# Designing a minibinder for steroid Delta-isomerase from Sterolibacterium

Target sequence: MPSSEEMKAAMRSYVERLNAADLEGVLALFTDDATVEDPVGAGVHSGAEAVRAFYAMAIASGARLSIVGPQRGSTSDAAAMALDVLVAPPGAPTMKVGVIETMRFNEAGKIVEMRAYWGPEDMAPAD

Starting minibinder: GFEEELEKLVKEAYENGVDDEESKRKFFRDLIRLVWKNAFKTLKENDDLSEDEKLAVYAYYFREGMNAFKEILIQ

In silico complex, binder last:
């Protein structure tokens, strides 16, 4: 079982690697059969191929992530953080999204599940 | 294709209204699913793309989804 600090460090690496557009580095944080649901309710990306596609689109959007406030561990295998995300795809204005992400980890400290909580009210023009 | 499906989704939003929380959430959910459906279809039908070309496909679908979001959900 990873510690709360180990889970928080993995979540910081996730943000750093996405901001660096390091797709392989992001994927290395996940198990091969992990799931990603972002936003919650819009469908689940399941398995290595679908998770790769999700993060490839995130990188293509020009996403830039900032951790807002404290990260939170738990008494078990899950942790959460709040993010501000700027997206600036070519040919479109920059948008800002407020997101809360939760992640669940296996005993090796790899991400087995990511869920992102946000809706249309949480996305607006960045300026 | 994607353009026709997107135009239909946007037309339905104008006809039915997107003025309460439930209708906004439904439109957004439908939009995201449509973007992914068509992105995957394009990549499946074009299995010889380079990594850069795949990123351009993702960028195209993301941009089109974002433009529709702005048109319907942002005032």
């Amino acid at each position: 079982m990873p510690s709360s600090e180990e889970m928080k460090a993995a979540m910081r690496s996730y943000v750093e690697r996405l901001n660096a557009a390091d797709l392989e580095g992001v994927l290395a944080l996940f198990t091969d059969d992990a799931t990603v649901e972002d936003p919650v309710g819009a469908g689940v990306h399941s398995g290595a191929e679908a998770v790769r596609a999700f993060y490839a689109m995130a990188i293509a959007s020009g996403a830039r992530l900032s951790i807002v406030g404290p990260q939170r561990g738990s008494t078990s295998d899950a942790a959460a953080m709040a993010l501000d995300v700027l997206v600036a795809p070519p040919g479109a204005p920059t948008m800002k999204v407020g997101v809360i992400e939760t992640m669940r980890f296996n005993e090796a400290g790899k991400i087995v599940e990511m869920r992102a909580y946000w809706g249309p009210e949480d996305m607006a023009p960045a300026d | 294709g994607f353009e026709e499906e997107l135009e239909k989704l946007v037309k339905e939003a104008y006809e039915n209204g997107v003025d309460d929380e439930e209708s906004k959430r439904k439109f957004f959910r439908d939009l995201i699913r449509l973007v992914w459906k068509n992105a995957f279809k394009t990549l499946k039908e074009n299995d010889d793309l380079s990594e850069d070309e795949k990123l351009a496909v993702y960028a195209y679908y993301f941009r089109e989804g974002m433009n529709a979001f702005k048109e319907i959900l942002i005032q």

All structures and binding effects here are computed predictions, best taken as informed guesses, since none has been measured.

## Around the target's H45 and M95

Up, down or flat: where does binding go when the starting design takes F40Y and F69M?

Prediction: Down, so the starting design remains the current lead. The hydroxyl of binder Y40 adds hydrogen bonds to the target's H45 and A50 backbone. However, binder M69 reaches only target M123, whereas phenylalanine also covered M95 and P120, and binder E51 loses its salt bridge to target R52. These losses may outweigh the new bonds.

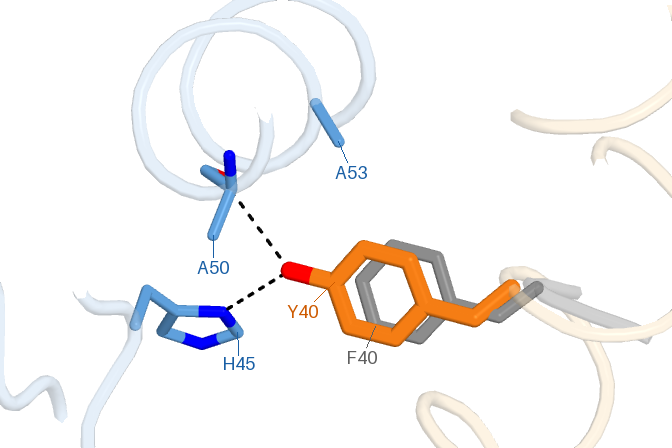
F40Y beside target H45, A50 and A53, with the old side chain gray, the new one orange and target residues blue. In every panel, a dashed line is a polar contact in that particular model; the text counts only contacts that most of the models share.

Do I32L, E51G and I74L improve binding, or are they a liability?

Prediction: They are a serious liability. Both binder leucines keep the isoleucines' partners: target P39 and A42 for position 32, M95 and P125 for position 74. Binder G51 gives up the salt bridge to target R52, and glycine may also loosen the third helix.

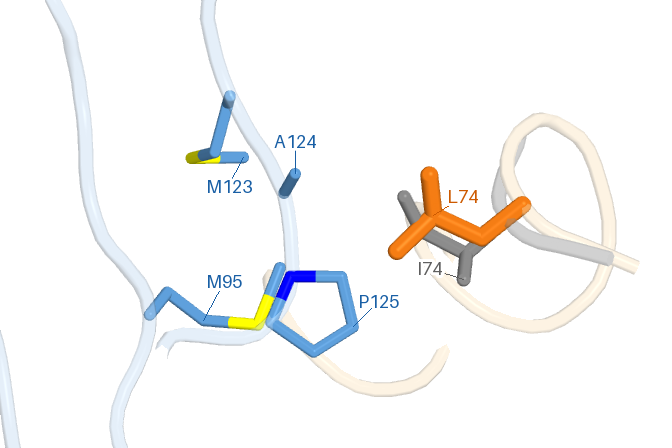
I74L with target M95, M123, A124 and P125.

## The target's P89 loop and its surroundings

Would you expect V10I, F40Y and R63A to help this binder engage the target?

Prediction: Yes, they should help, and this variant becomes the current lead. Binder I10, in the first helix, makes no lasting target contact, while Y40 again hydrogen-bonds to target H45. Binder A63 still touches target P89, and its small size may let the loop approach: binder M66 and N67 now meet target A92, and N67 hydrogen-bonds to the G91 backbone. No single mutation can claim the gain, but F69M now looks the likelier cause of the first variant's decline.

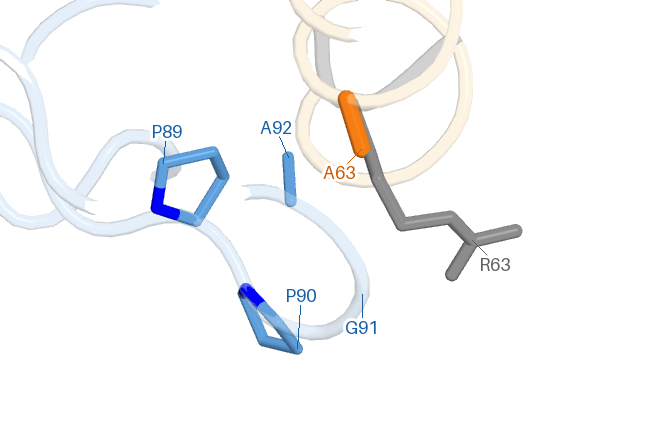
R63A with target P89, P90, G91 and A92.

If R29Q, A59K and F62Y were made, would binding suffer?

Prediction: Yes, badly. Binder Q29 adds a hydrogen bond to the target's G41 backbone, and K59 reaches target P90, which alanine only grazed. Binder Y62 keeps phenylalanine's partners, target M57, S61, V87 and P89, but brings a hydroxyl into mostly nonpolar surroundings, a possible cost. Binder R25 also leaves target P120.

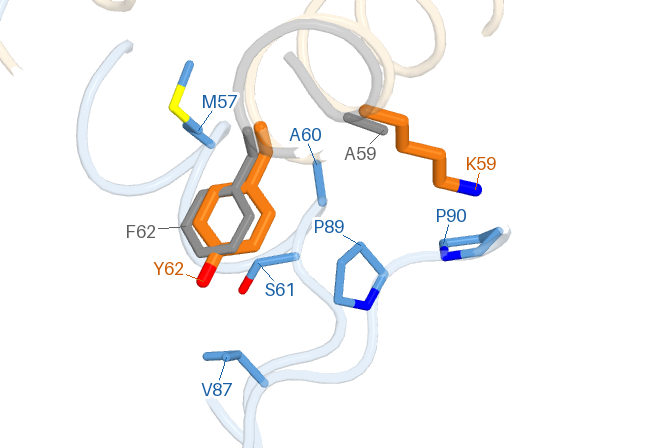
F62Y and A59K with target M57, A60, S61, V87, P89 and P90.

Is it correct to say that the V35L, A63I, I74V variant outperforms the current lead?

Prediction: No, it falls far short. Binder L35 loses valine's contact with target M57, while V74 stays on target P125. Binder I63 still touches target P89, but M66 and N67 lose their links to the target's G91–A92 stretch, suggesting that the branched side chain holds the loop away.

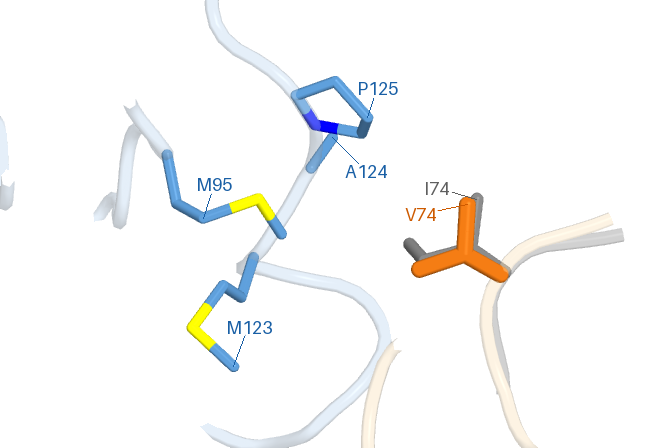
I74V with target M95, M123, A124 and P125.

Does binding go up, go down or stay flat after R33F, A39V and F62Y?

Prediction: Down. Binder F33 lies against target A42 and G43 but cannot replace arginine's hydrogen bond to the G41 backbone. Binder V39, like alanine, only brushes target M57, and Y62 again finds no new partner. The lost bond and the added hydroxyl are both plausible costs.

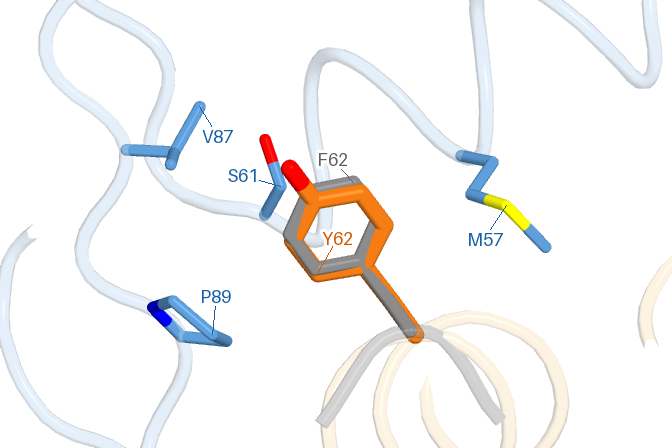
F62Y with target M57, S61, V87 and P89.

## The binder's aromatic contacts

Are F28Y and W36V an improvement or a liability?

Prediction: A major liability, with no reliable bound structure emerging. In the current lead, binder F28 rests on target W118, G119, P120 and M123, while W36 spans target H45, A53, F54 and M57. Valine probably cannot cover the indole's footprint, and tyrosine adds polarity to a hydrophobic patch; either could matter.

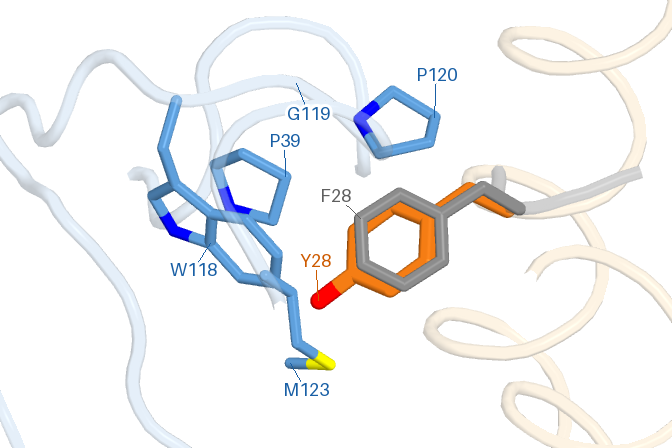
F28Y with target P39, W118, G119, P120 and M123.

Should R29W and Y58E help the binder engage its target?

Prediction: No, they should hinder it severely, and the binder's placement becomes uncertain. Binder R29 sat against target G41, where tryptophan may fit poorly. Binder Y58 covered target A53, A56 and M57, a nonpolar helix face that offers little to glutamate's charge.

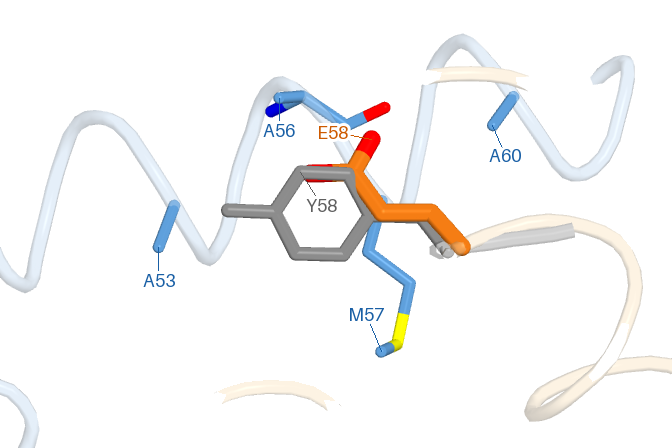
Y58E with target A53, A56, M57 and A60.

Would binding suffer with F28Q and A63G?

Prediction: Yes, greatly. Binder Q28 keeps target W118, G119 and P120 but loses M123, and its amide probably suits this greasy surface poorly. Binder G63 hardly reaches target P89 and may weaken its own helix.

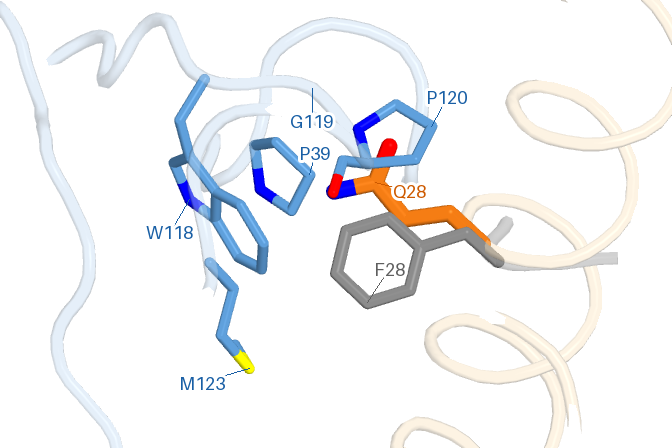
F28Q with target P39, W118, G119, P120 and M123.

Is it fair to say that the F28G, L55K variant beats the current lead?

Prediction: No, it trails by a wide margin. Without a side chain, binder position 28 loses its hold on the target's W118–M123 patch, and new contacts from binder I32 and L73 apparently fail to compensate. Binder K55 meets target A60 instead of leucine's A56, bringing charge to a nonpolar spot.

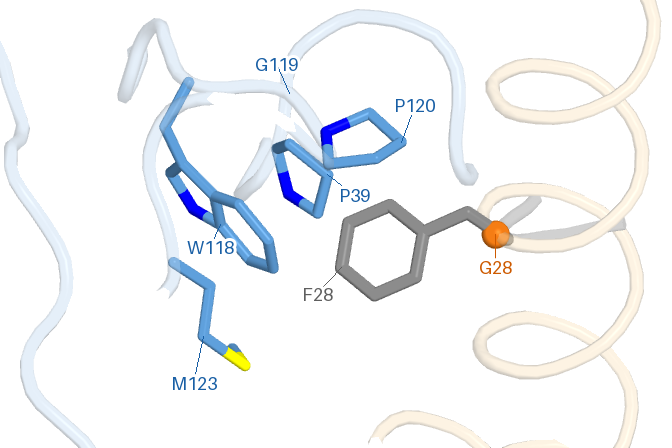
F28G with target P39, W118, G119, P120 and M123.

## Along the binder's third helix

Up, down or flat: what happens to binding with A63N, M66R and I74F?

Prediction: Sharply down. Binder M66 nestled among target A92, M95 and M123, whereas arginine touches only P89, perhaps because its charge disfavors the methionine-rich surface. Binder N63 trades target P89 for glancing contact with P90 and A92, and N67 loses its hydrogen bond. Binder F74 adds target M95 and A124 to P125, apparently too little to compensate.

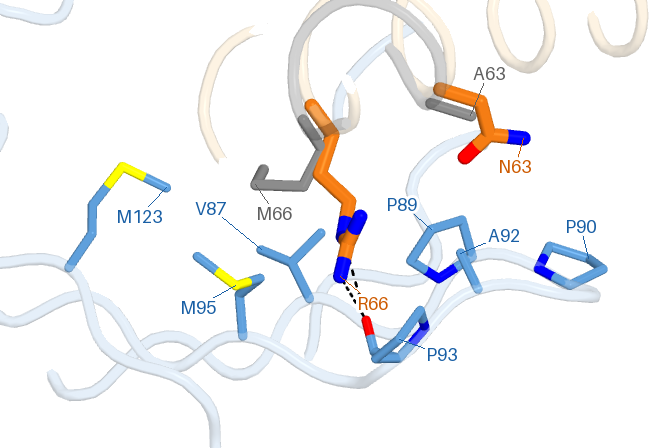
M66R and A63N with target V87, P89, P90, A92, P93, M95 and M123.

Do L55Y, A63L and I74R strengthen binding or work against it?

Prediction: They work heavily against it. Binder Y55 extends from target A56 onto I59 and A60, but charged R74 abandons isoleucine's nonpolar contact with target P125. Binder L63 keeps target P89, yet N67 again loses its bond to the target's G91 backbone, consistent with crowding at position 63.

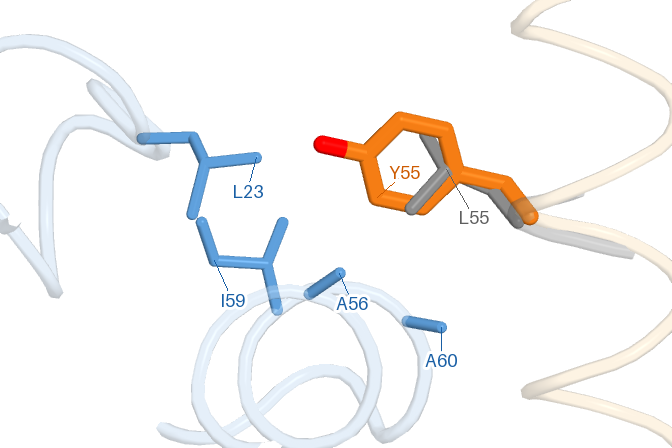
L55Y with target L23, A56, I59 and A60.

## The binder's second helix and the loops facing it

Would you expect R29Y and A63Y to aid engagement?

Prediction: No, engagement should be much poorer. Binder Y29 keeps target G41, adds A42 and hydrogen-bonds to the V40 backbone. Binder Y63 remains on target P89, but N67 separates from target G91 and A92, so bulk at position 63 is again a suspect.

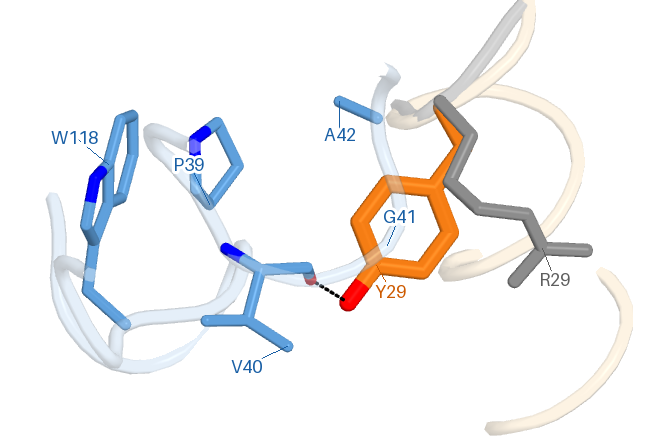
R29Y with target P39, V40, G41, A42 and W118.

If the binder took R29D, R33L and F69M, would binding suffer?

Prediction: Yes, severely. The shorter binder D29 only skims target G41 and A42, and L33 keeps A42 but cannot donate arginine's hydrogen bond to G41. Binder M69 again holds target M123 while losing P120. The grip on both target loops therefore seems weakened.

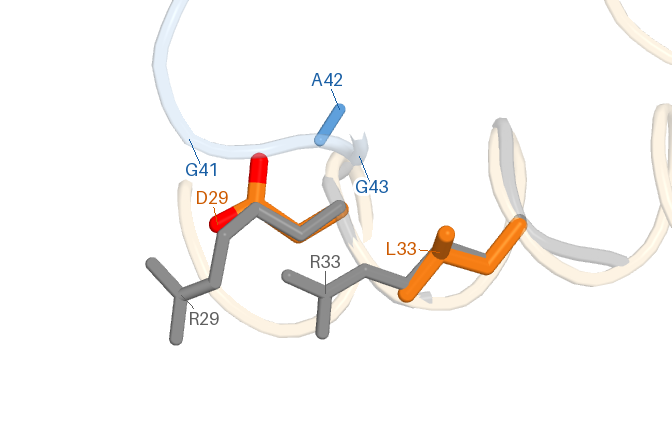
R33L and R29D with target G41, A42 and G43.

Is it correct that the R25Y, R33M variant binds better than the current lead?

Prediction: No, it does far worse and has no dependable binding arrangement. Binder R25 lay against target P120, and R33 hydrogen-bonded to the target's G41 backbone. Methionine's side chain cannot make that bond, but the share of blame due to R25Y is unknown.

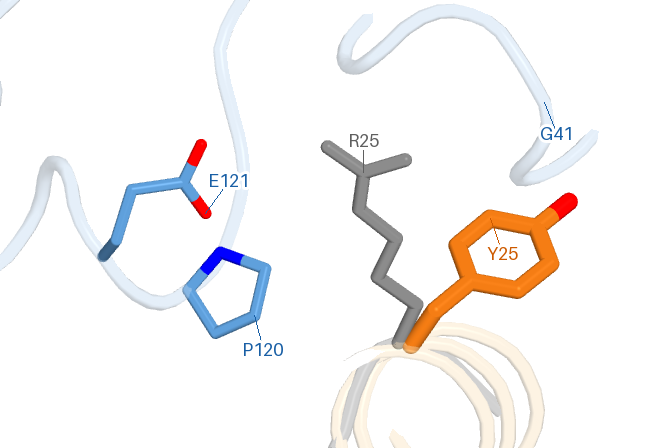
R25Y, with the variant laid onto the earlier design's pose, beside target G41, P120 and E121.

## The target's H45–M57 face and P120 patch

Is binding up, down or flat after W36V and A63L?

Prediction: Far down, with no trustworthy placement on the target. Valine replaces the binder tryptophan that bridged target H45, A53, F54 and M57, while leucine adds bulk beside target P89. Both W36V variants lack a reliable complex, suggesting that the indole is an anchor, although it is never changed alone.

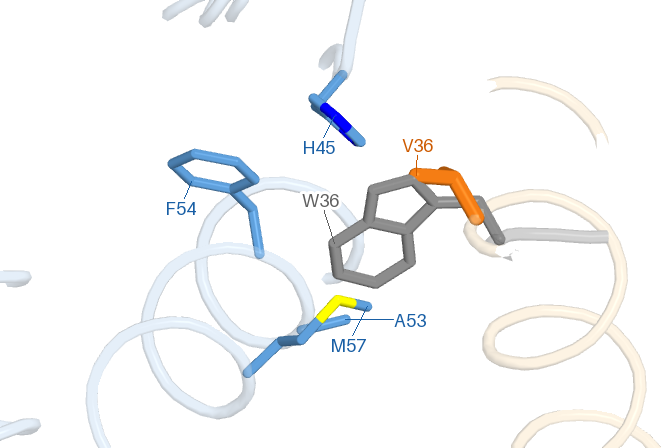
W36V with target H45, A53, F54 and M57.

Do Y14K, Y40F and L55K improve binding, or are they a liability?

Prediction: They are a liability. Binder position 14 has no stable target contact with either side chain. Binder F40 keeps target A53 but loses the hydrogen bond to H45, and K55 again shifts from target A56 to A60. This fits a useful role for the tyrosine hydroxyl at position 40 without isolating it.

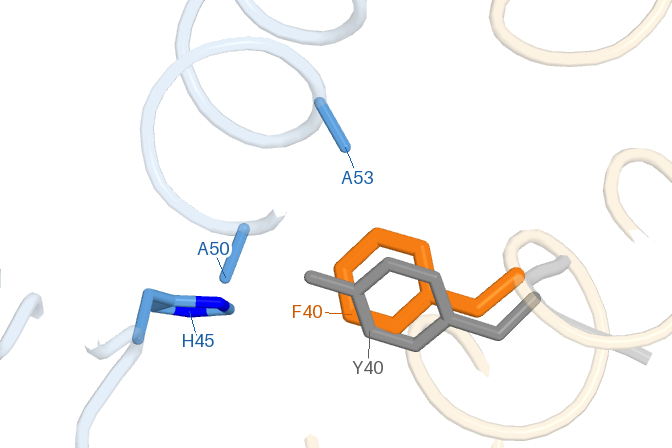
Y40F with target H45, A50 and A53.

Would you expect F28M and F62A to help this binder engage the target?

Prediction: Yes, they should help, and this variant becomes the current lead. Binder M28 keeps target W118, G119 and P120 and exchanges M123 for P39; unlike glutamine or glycine, it offers a long hydrophobic side chain. Binder A62 keeps target M57 and P89 but releases S61 and V87, and binder M66 now reaches V87. Binder K24 also gains target P120, and Y40 rests against H45. Removing the rings may let the surfaces settle together, though the two effects cannot be separated.

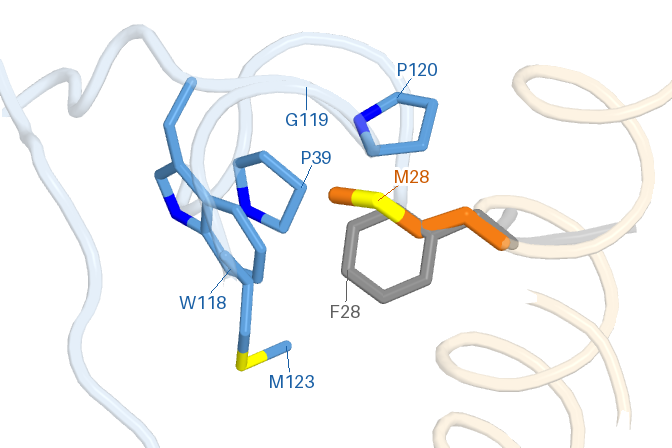
F28M with target P39, W118, G119, P120 and M123.

## The whole interface

The best design overall carries V10I, F28M, F40Y, F62A and R63A. It is predicted to bind better than the starting design, with a confidently modelled interface.

Final sequence: GFEEELEKLIKEAYENGVDDEESKRKFMRDLIRLVWKNAYKTLKENDDLSEDEKLAVYAYYAAEGMNAFKEILIQ

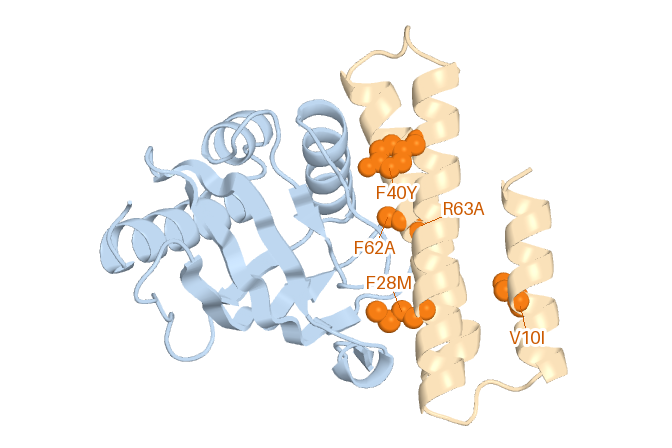
The final complex, with the target pale blue, the binder pale orange and side chains that differ from the start as orange spheres.

What does this target want from a binder?

The predictions favor nonpolar coverage from the binder's second and third helices, edged with hydrogen bonds, though mutations always come in groups and individual preferences are inferred. Against the target's A53–M57 face, they favor the large aromatics W36 and Y58 on the binder. The target's P120 and M95 region suits hydrophobic binder residues: methionine or phenylalanine at 28, together with M66, F69 and I74. The favored hydrogen bonds run from binder R33 to the target's G41 backbone, Y40 to H45, and N67 to the G91 backbone. Beside the target's P89 loop, alanine at binder positions 62 and 63 fares best.

The predictions argue against shrinking binder W36, replacing R33 with a nonpolar residue, or using methionine at 69, tyrosine at 62 or anything larger than alanine at 63. They also disfavor glycine in the contacting helices, glutamine at 28, and charge at 55, 58, 66 or 74.